User: The target is a GatB/YqeY domain-containing protein from Alphaproteobacteria, and the binder is a nanobody, each numbered sequentially along its chain.

Target: MPEHHPEPDHAGQMKARMRLDLKEAMKGKRAEEITVLRVLLAAIDNAEAPDIGSAPLQVAGLSNEVERLALSPEKLRAILAAEIADREQAAAQFAPLGQGERAEALLREAEIVRRYCGG

Starting nanobody: EVQLVESGGGLVQPGGSLRLSCAASGFISPGSKLGWFRQAPGQEREFVAAIGVFSGSTDYSDSAEGRFTISRDNAKNTVYLQMNSLKPEDTGVYFCARIRRFASGDVLIVWGQGTQVTVSS

Predicted starting complex, target first:
Amino acid sequence: MPEHHPEPDHAGQMKARMRLDLKEAMKGKRAEEITVLRVLLAAIDNAEAPDIGSAPLQVAGLSNEVERLALSPEKLRAILAAEIADREQAAAQFAPLGQGERAEALLREAEIVRRYCGG
Amino acid sequence: EVQLVESGGGLVQPGGSLRLSCAASGFISPGSKLGWFRQAPGQEREFVAAIGVFSGSTDYSDSAEGRFTISRDNAKNTVYLQMNSLKPEDTGVYFCARIRRFASGDVLIVWGQGTQVTVSS
Repeated sequence: MPEHHPEPDHAGQMKARMRLDLKEAMKGKRAEEITVLRVLLAAIDNAEAPDIGSAPLQVAGLSNEVERLALSPEKLRAILAAEIADREQAAAQFAPLGQGERAEALLREAEIVRRYCGG
Repeated sequence: EVQLVESGGGLVQPGGSLRLSCAASGFISPGSKLGWFRQAPGQEREFVAAIGVFSGSTDYSDSAEGRFTISRDNAKNTVYLQMNSLKPEDTGVYFCARIRRFASGDVLIVWGQGTQVTVSS
């Protein structure tokens, strides 16, 4: 087989890992992990979709498929960082209101997301 | 940081129509909904309508259902509230808000500054 090094499919590799972890979380009935992993998979899938108001880029020679698969590592990191930030911001809103259990739950969800930020 | 900017408010007679716009800047995570809340003088903010940013699913309050339509334009990162058959009780400041659903429940993350809607003869 020819040796070549196309850009790694970081989003595809991350989704594959998340799907395996989702399967394990479902076996263990870990509801928080299940919910967070489904959110992360949807976020990555939605980031791969083309804009509704844009015509797809046509690439001569190979295929008429839209360019949906190539998330940069930077964009993938931004997606995960946004998921963490939203949860930490929400937790900060609940803590001073005496809703510590809700704040702790959100921080646990943020830690689930953080598992995927190491690359 | 996400910023929300409302526009389209104004003075309108009963029975009239207005279209509110909420332009979002910055990254909006796909689990977000964008929605509208309103506040009449001396009252608490109340939910009006929301739409999932990626799912497109909509929710309406009882007072809005049948008269108001929420929609989105993802290319412009903008959400609209079409308000028809307006009544004096619809008067208030209308706020755009970003809402996230977490395993622990829905949380309001960001508010806009608000736009005034006045329905009066």

Where is the site?

Advisor: On a helical surface, where the target's acidic Glu83 and Asp86 lie among nonpolar residues such as Ile79, Ala90 and Leu106. All structures and outcomes here come from computation, with no measured affinities behind them.

User: Binder Ser29 in CDR1 hydrogen-bonds to target Asp86, while Phe102 in CDR3 rests against target Asp86, Arg87, Ala90 and Leu106. Would you keep or drop Ser29→Arg with Phe102→Lys?

Advisor: Drop it; predicted binding suffers greatly. No reliable pose emerges. Losing either the hydrogen bond or the aromatic packing could be responsible.

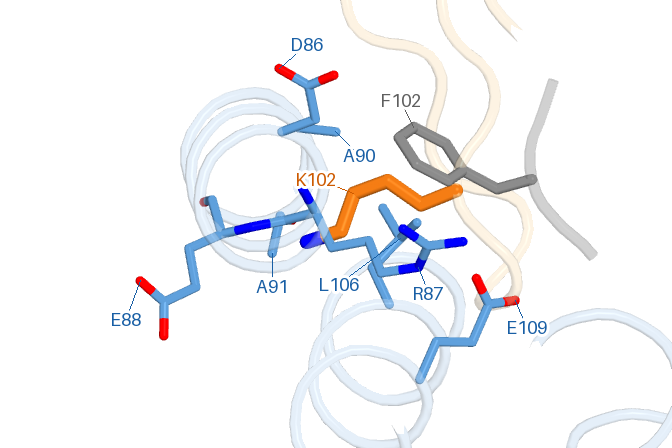
Phe102→Lys on the earlier design's pose, with the old side chain gray, the new orange, and target residues including Arg87 and Leu106 blue. In every panel, a dashed line is a polar contact in that particular model; the discussion ignores those that don't recur across predictions.

User: Binder Phe27 in CDR1 touches target Ile79 and Ala82; Ser104 in CDR3 grazes target Arg102, Ala105, Leu106 and Glu109. Does Phe27→Ile with Ser104→Gln make a stronger or weaker binder?

Advisor: A stronger one, as predicted, and it becomes the working design. Ile27 adds target Ala78 to the old contacts. Gln104 settles against target Arg102, Ala105 and Leu106 and hydrogen-bonds to Glu109. Glutamine's longer reach may help, as may isoleucine's fit to a nonpolar patch.

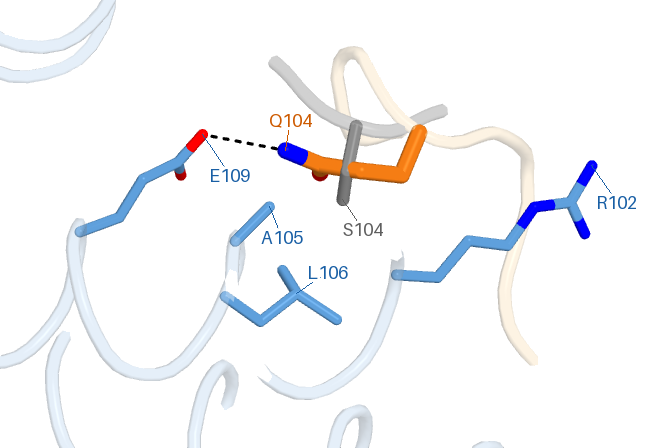
Ser104→Gln beside target Arg102, Ala105, Leu106 and Glu109.

User: Binder Pro30 in CDR1 touches target Asn46, and Phe102 sits by target Arg87 and Leu106. Would binding be better or worse after Pro30→Leu with Phe102→Trp?

Advisor: Far worse, the prediction says, with no dependable pose. Tryptophan may be too bulky, or the loop may miss proline's rigidity.

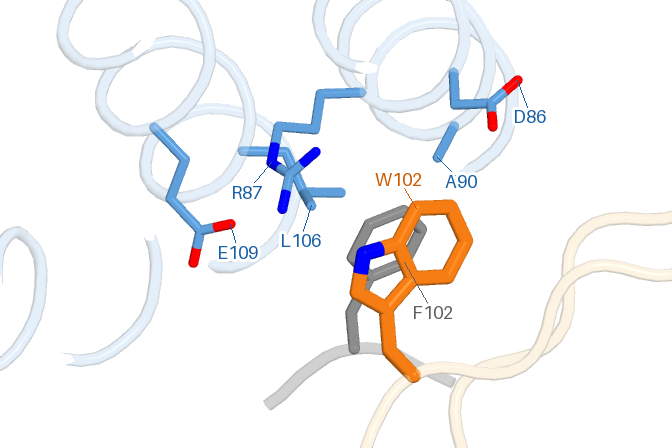
Phe102→Trp beside target Asp86, Arg87, Ala90 and Leu106.

User: Binder Ile109 in CDR3 lies against target Gln89 and Ala90. Would you keep or drop Ile109→Asp?

Advisor: Drop it; modelled binding suffers. Aspartate only brushes target Gln93, and the nanobody shifts, losing contacts such as binder Val107 with target Ala90. A negative charge probably suits this spot poorly, beside target Ala90 and near acidic Asp86.

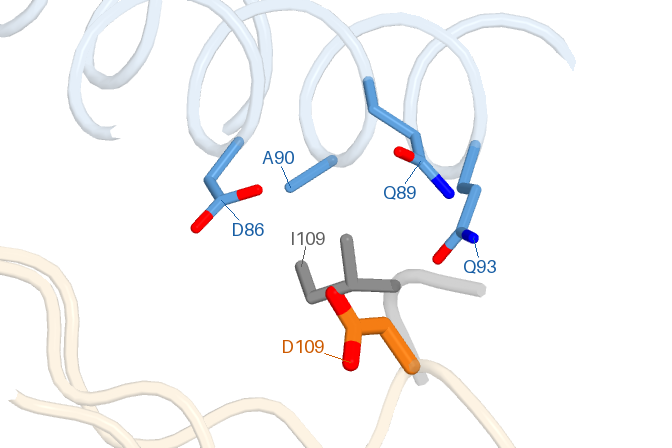
Ile109→Asp beside target Asp86, Gln89, Ala90 and Gln93.

User: Binder Leu108 in CDR3 makes a backbone hydrogen bond with target Gln93. Is the Leu108→Ser variant stronger or weaker than the working design?

Advisor: Neither; it is predicted to bind equivalently, so leucine stays. Serine hydrogen-bonds to target Gln93 and touches Ala90. Binder Asp106 gains packing while Gln104 loses some, so the changes may cancel.

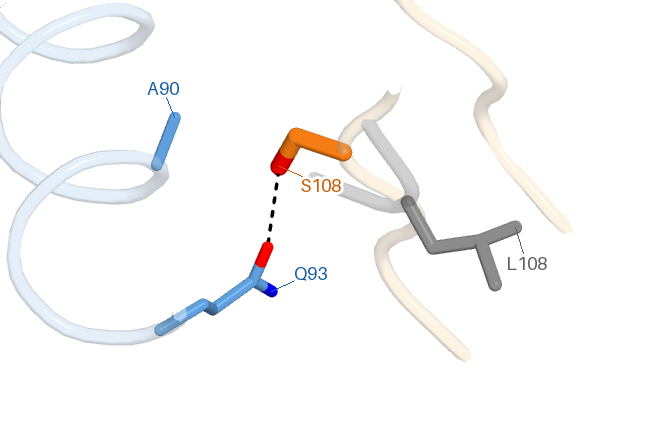
Leu108→Ser beside target Ala90 and Gln93.

User: Binder Val53 in CDR2 has no consistent target contact. Would binding be better or worse after Val53→Trp?

Advisor: Neither; it is expected to be similar, and valine stays. Tryptophan finds no lasting partner either, which probably explains why its bulk matters little.

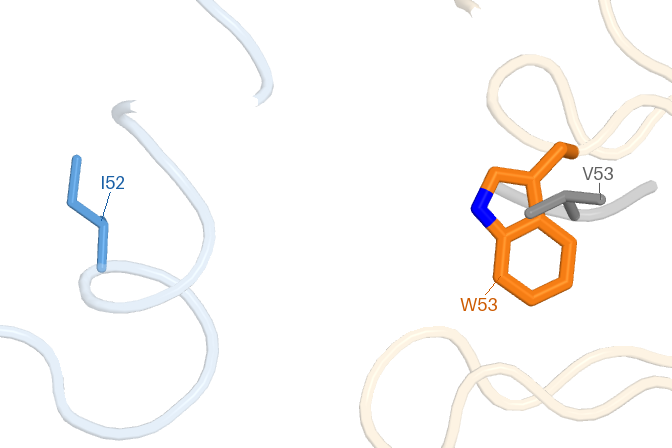
Val53→Trp shown with target Ile52.

User: Back to binder Ile109, against target Gln89 and Ala90. Would you keep or drop Ile109→His?

Advisor: Drop it; computed binding suffers. Histidine retains both contacts and adds hydrogen bonds with target Asp86 and Gln93, but binder Ile27, Gln104 and Val107 each lose some packing. As with aspartate, a polar replacement seems to disturb the wider fit.

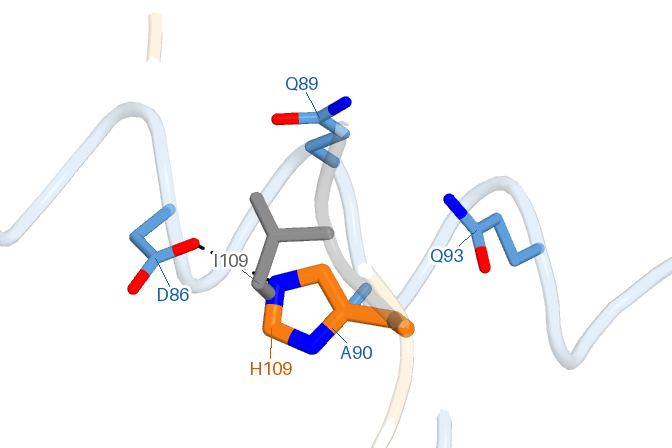
Ile109→His beside target Asp86, Gln89, Ala90 and Gln93.

User: Binder Phe102 covers target Ala90 and Leu106, and Leu108 has its backbone bond with target Gln93. Does Phe102→Glu with Leu108→Tyr give a stronger or weaker binder?

Advisor: A much weaker one, by prediction, and it cannot be placed reliably. Putting an acid near target Asp86 in place of a ring is a plausible cause, though tyrosine may contribute.

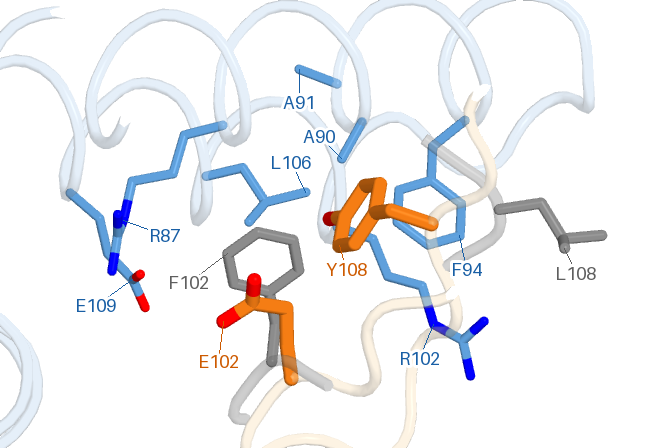
Phe102→Glu and Leu108→Tyr on the earlier design's pose, beside target Arg87, Ala90, Phe94 and Leu106.

User: Binder Ile27 touches target Ala78, Ile79 and Ala82. Binder Arg100 in CDR3 forms salt bridges with target Glu83 and Asp86, close to the like-charged Arg87. Would binding be better or worse after Ile27→Arg with Arg100→Ser?

Advisor: Far worse in the prediction, with no convincing pose. Serine cannot form those salt bridges, a likely cost, although this pair doesn't isolate it.

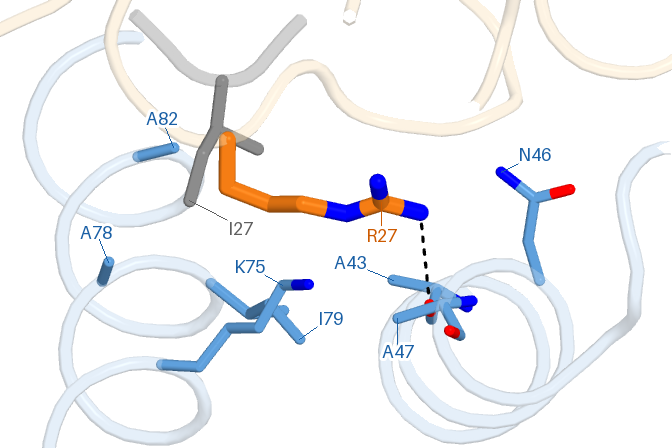
Ile27→Arg beside target Lys75, Ala78, Ile79 and Ala82.

User: Starting from those same contacts, would you keep or drop Ile27→Trp with Arg100→Gln?

Advisor: Drop it; predicted binding suffers badly. Trp27 still meets target Ile79 and Ala82, but Gln100 hardly reaches target Glu83 and Asp86. That points toward the missing charge without clearing tryptophan.

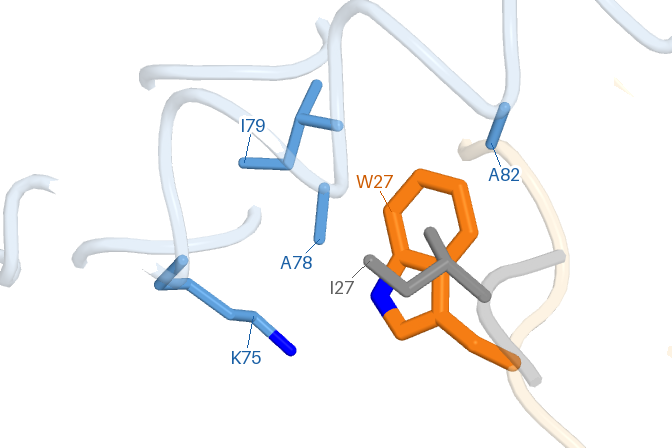
Ile27→Trp beside target Lys75, Ala78, Ile79 and Ala82.

User: In the working design, binder Ser29 only skims target Glu83. Is the Ser29→Lys variant stronger or weaker?

Advisor: Much weaker, as modelled, with no trustworthy pose. Despite the nearby target acids, a long positive side chain may not fit here. The earlier arginine at this position could therefore have been harmful by itself.

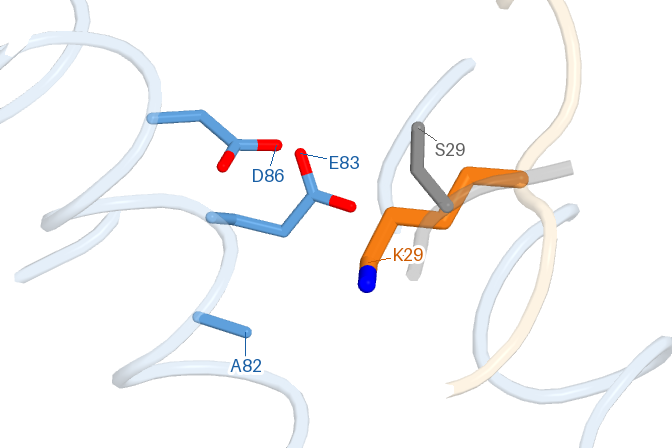
Ser29→Lys beside target Ala82, Glu83 and Asp86.

User: Binder Ile27 occupies the patch around target Ile79, and Phe102 the one around target Leu106. Would binding be better or worse after Ile27→Glu with Phe102→His?

Advisor: Far worse, according to the prediction. No clear pose emerges. Both substitutions make a hydrophobic contact more polar, and either could be to blame.

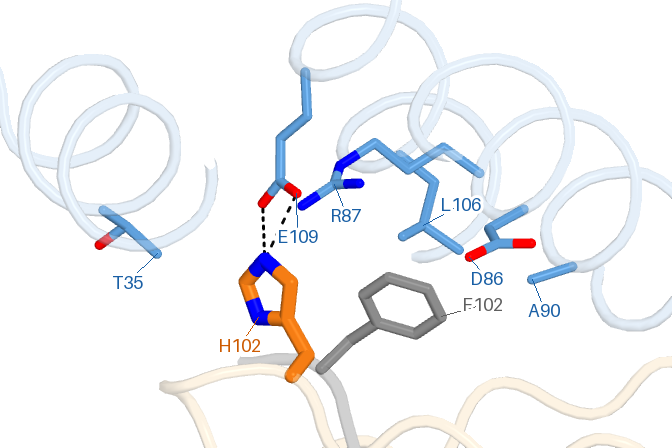
Phe102→His beside target Asp86, Arg87, Ala90 and Leu106.

User: Binder Phe102 and Ile109 both lean on target Ala90 and its neighbors. Would you keep or drop Phe102→Gln with Ile109→Tyr?

Advisor: Drop it; expected binding suffers severely, and the pose is uncertain. Glutamine may not replace the ring's packing, while tyrosine may crowd the target helix.

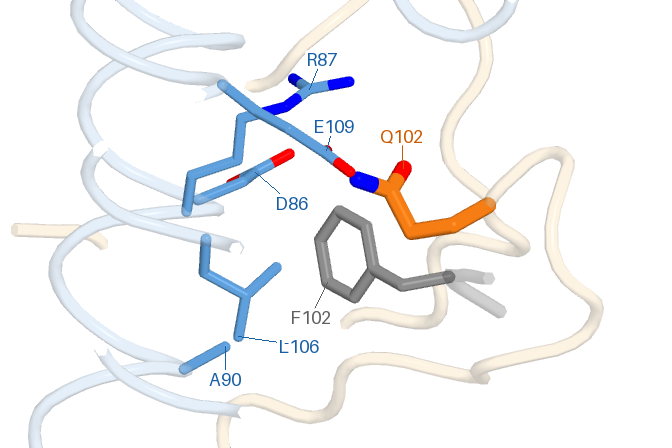
Phe102→Gln beside target Asp86, Arg87, Ala90 and Leu106.

User: Binder Gly31 in CDR1 has no regular partner, while Val107 in CDR3 touches target Ala90 and Phe94. Does Gly31→Asp with Val107→Ala make a stronger or weaker binder?

Advisor: A stronger one in the prediction, and both substitutions join the working design. Asp31 has no regular partner either, Ala107 keeps only target Ala90, and binder Arg100 gains packing against target Asp86. These contacts don't clearly explain the gain.

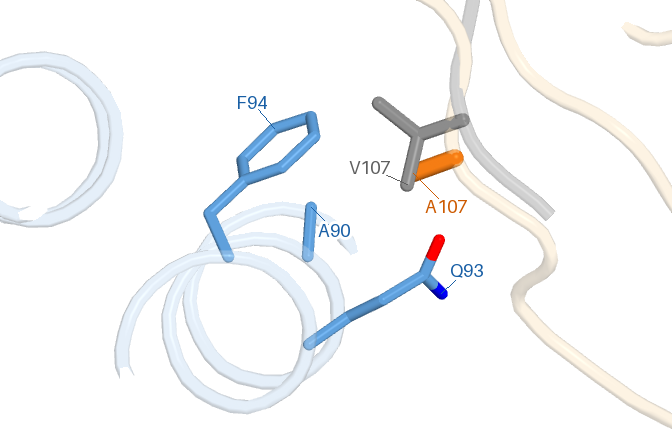
Val107→Ala beside target Ala90, Gln93 and Phe94.

User: Binder Ile27 meets target Ala78, Ile79 and Ala82, and Pro30 meets target Asn46. Would binding be better or worse after Ile27→Arg with Pro30→His?

Advisor: Neither; computed binding is similar, so the working design stands. Arg27 retains target Ile79 and Ala82, perhaps through its hydrocarbon stem, and His30 retains target Asn46. This tolerance suggests that Arg100→Ser was the main problem when paired with Ile27→Arg.

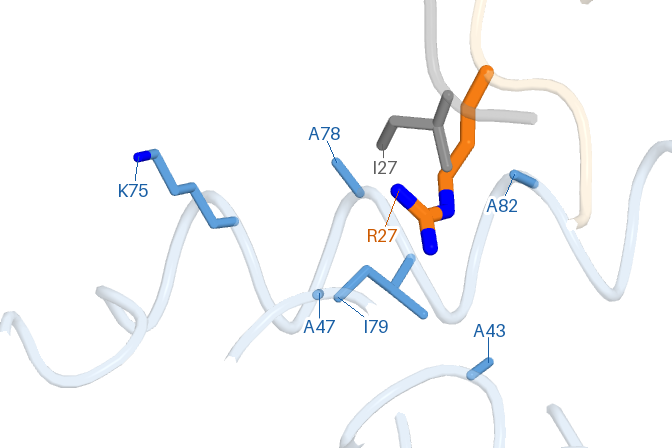
Ile27→Arg beside target Ala78, Ile79 and Ala82.

User: Binder Ala103 in CDR3 currently makes no persistent target contact. Would you keep or drop Ala103→Gly?

Advisor: Keep it in the working design; predicted binding improves. Glycine makes no persistent contact either, but binder Phe102 gains a backbone hydrogen bond with target Arg102, and binder Asp106 meets target Phe94 and hydrogen-bonds to Gln99. Binder Gln104 lets go of target Arg102, and Arg100 loses its added packing. Glycine's flexibility may let the loop settle more favorably.

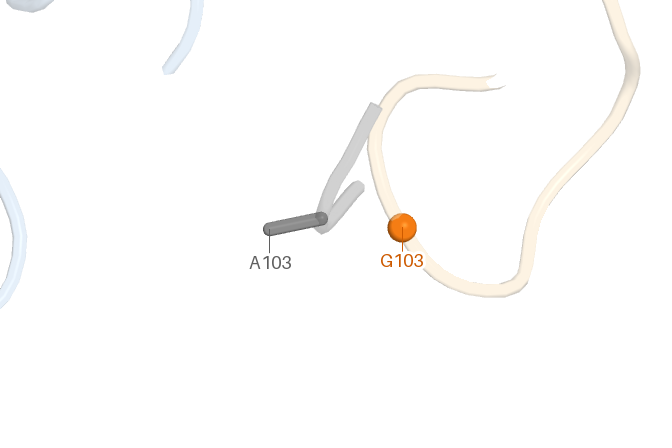
Ala103→Gly, with no target residue close enough to draw.

User: Binder Arg100 still bridges target Glu83 and Asp86. Is the Arg100→Asn variant stronger or weaker?

Advisor: Far weaker, by prediction, with no credible pose. This substitution isolates the arginine: short, neutral asparagine probably lacks both the reach and the charge those acids call for.

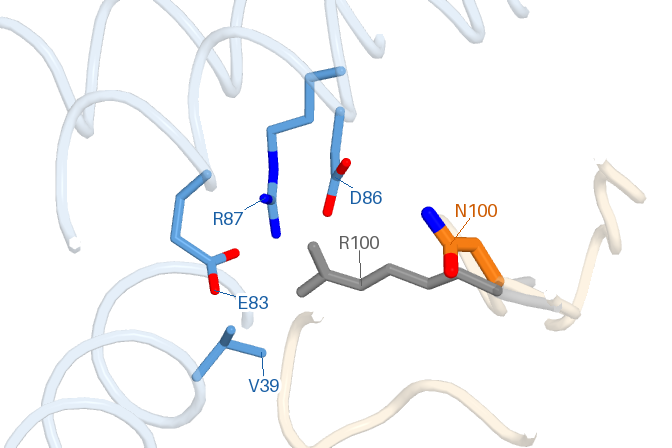
Arg100→Asn beside target Val39, Glu83, Asp86 and Arg87.

User: Which design comes out best overall?

Advisor: The one carrying Phe27→Ile, Gly31→Asp, Ala103→Gly, Ser104→Gln and Val107→Ala. It is predicted to bind far better than the start, with a confidently modelled interface.

Its sequence: EVQLVESGGGLVQPGGSLRLSCAASGIISPDSKLGWFRQAPGQEREFVAAIGVFSGSTDYSDSAEGRFTISRDNAKNTVYLQMNSLKPEDTGVYFCARIRRFGQGDALIVWGQGTQVTVSS

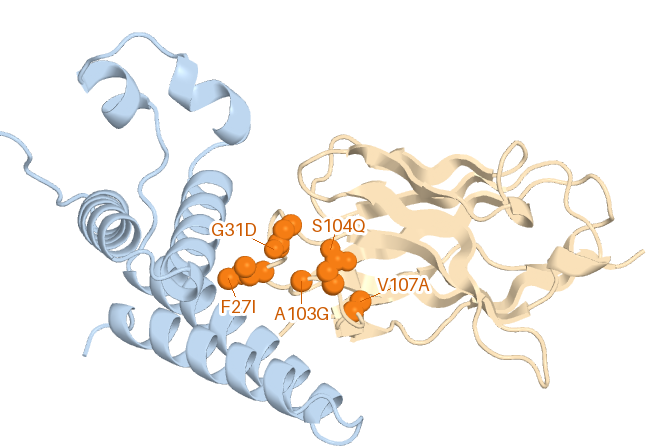
The final complex, target pale blue and binder pale orange, with side chains that differ from the start as orange spheres.

User: What does this target want from a binder?

Advisor: The predictions favor positive charge at the acidic center, surrounded by hydrophobic packing. Binder Arg100 pairs with target Glu83 and Asp86, and every variant replacing it fares far worse. Binder Arg98 also pairs with Asp86, though it is untested.

They favor phenylalanine at binder position 102, against target Ala90 and Leu106, although it is never changed alone. At binder position 109, isoleucine beats aspartate and histidine. Binder Ile27 suits the patch around target Ile79, but that position appears more forgiving. Within CDR3, glycine is favored over alanine at 103, while the benefits of Gln104 and Ala107 cannot be separated from their partner substitutions.

On the binder, the predictions argue against neutralizing Arg100, replacing Phe102, making position 109 polar, or putting a long positive side chain at position 29.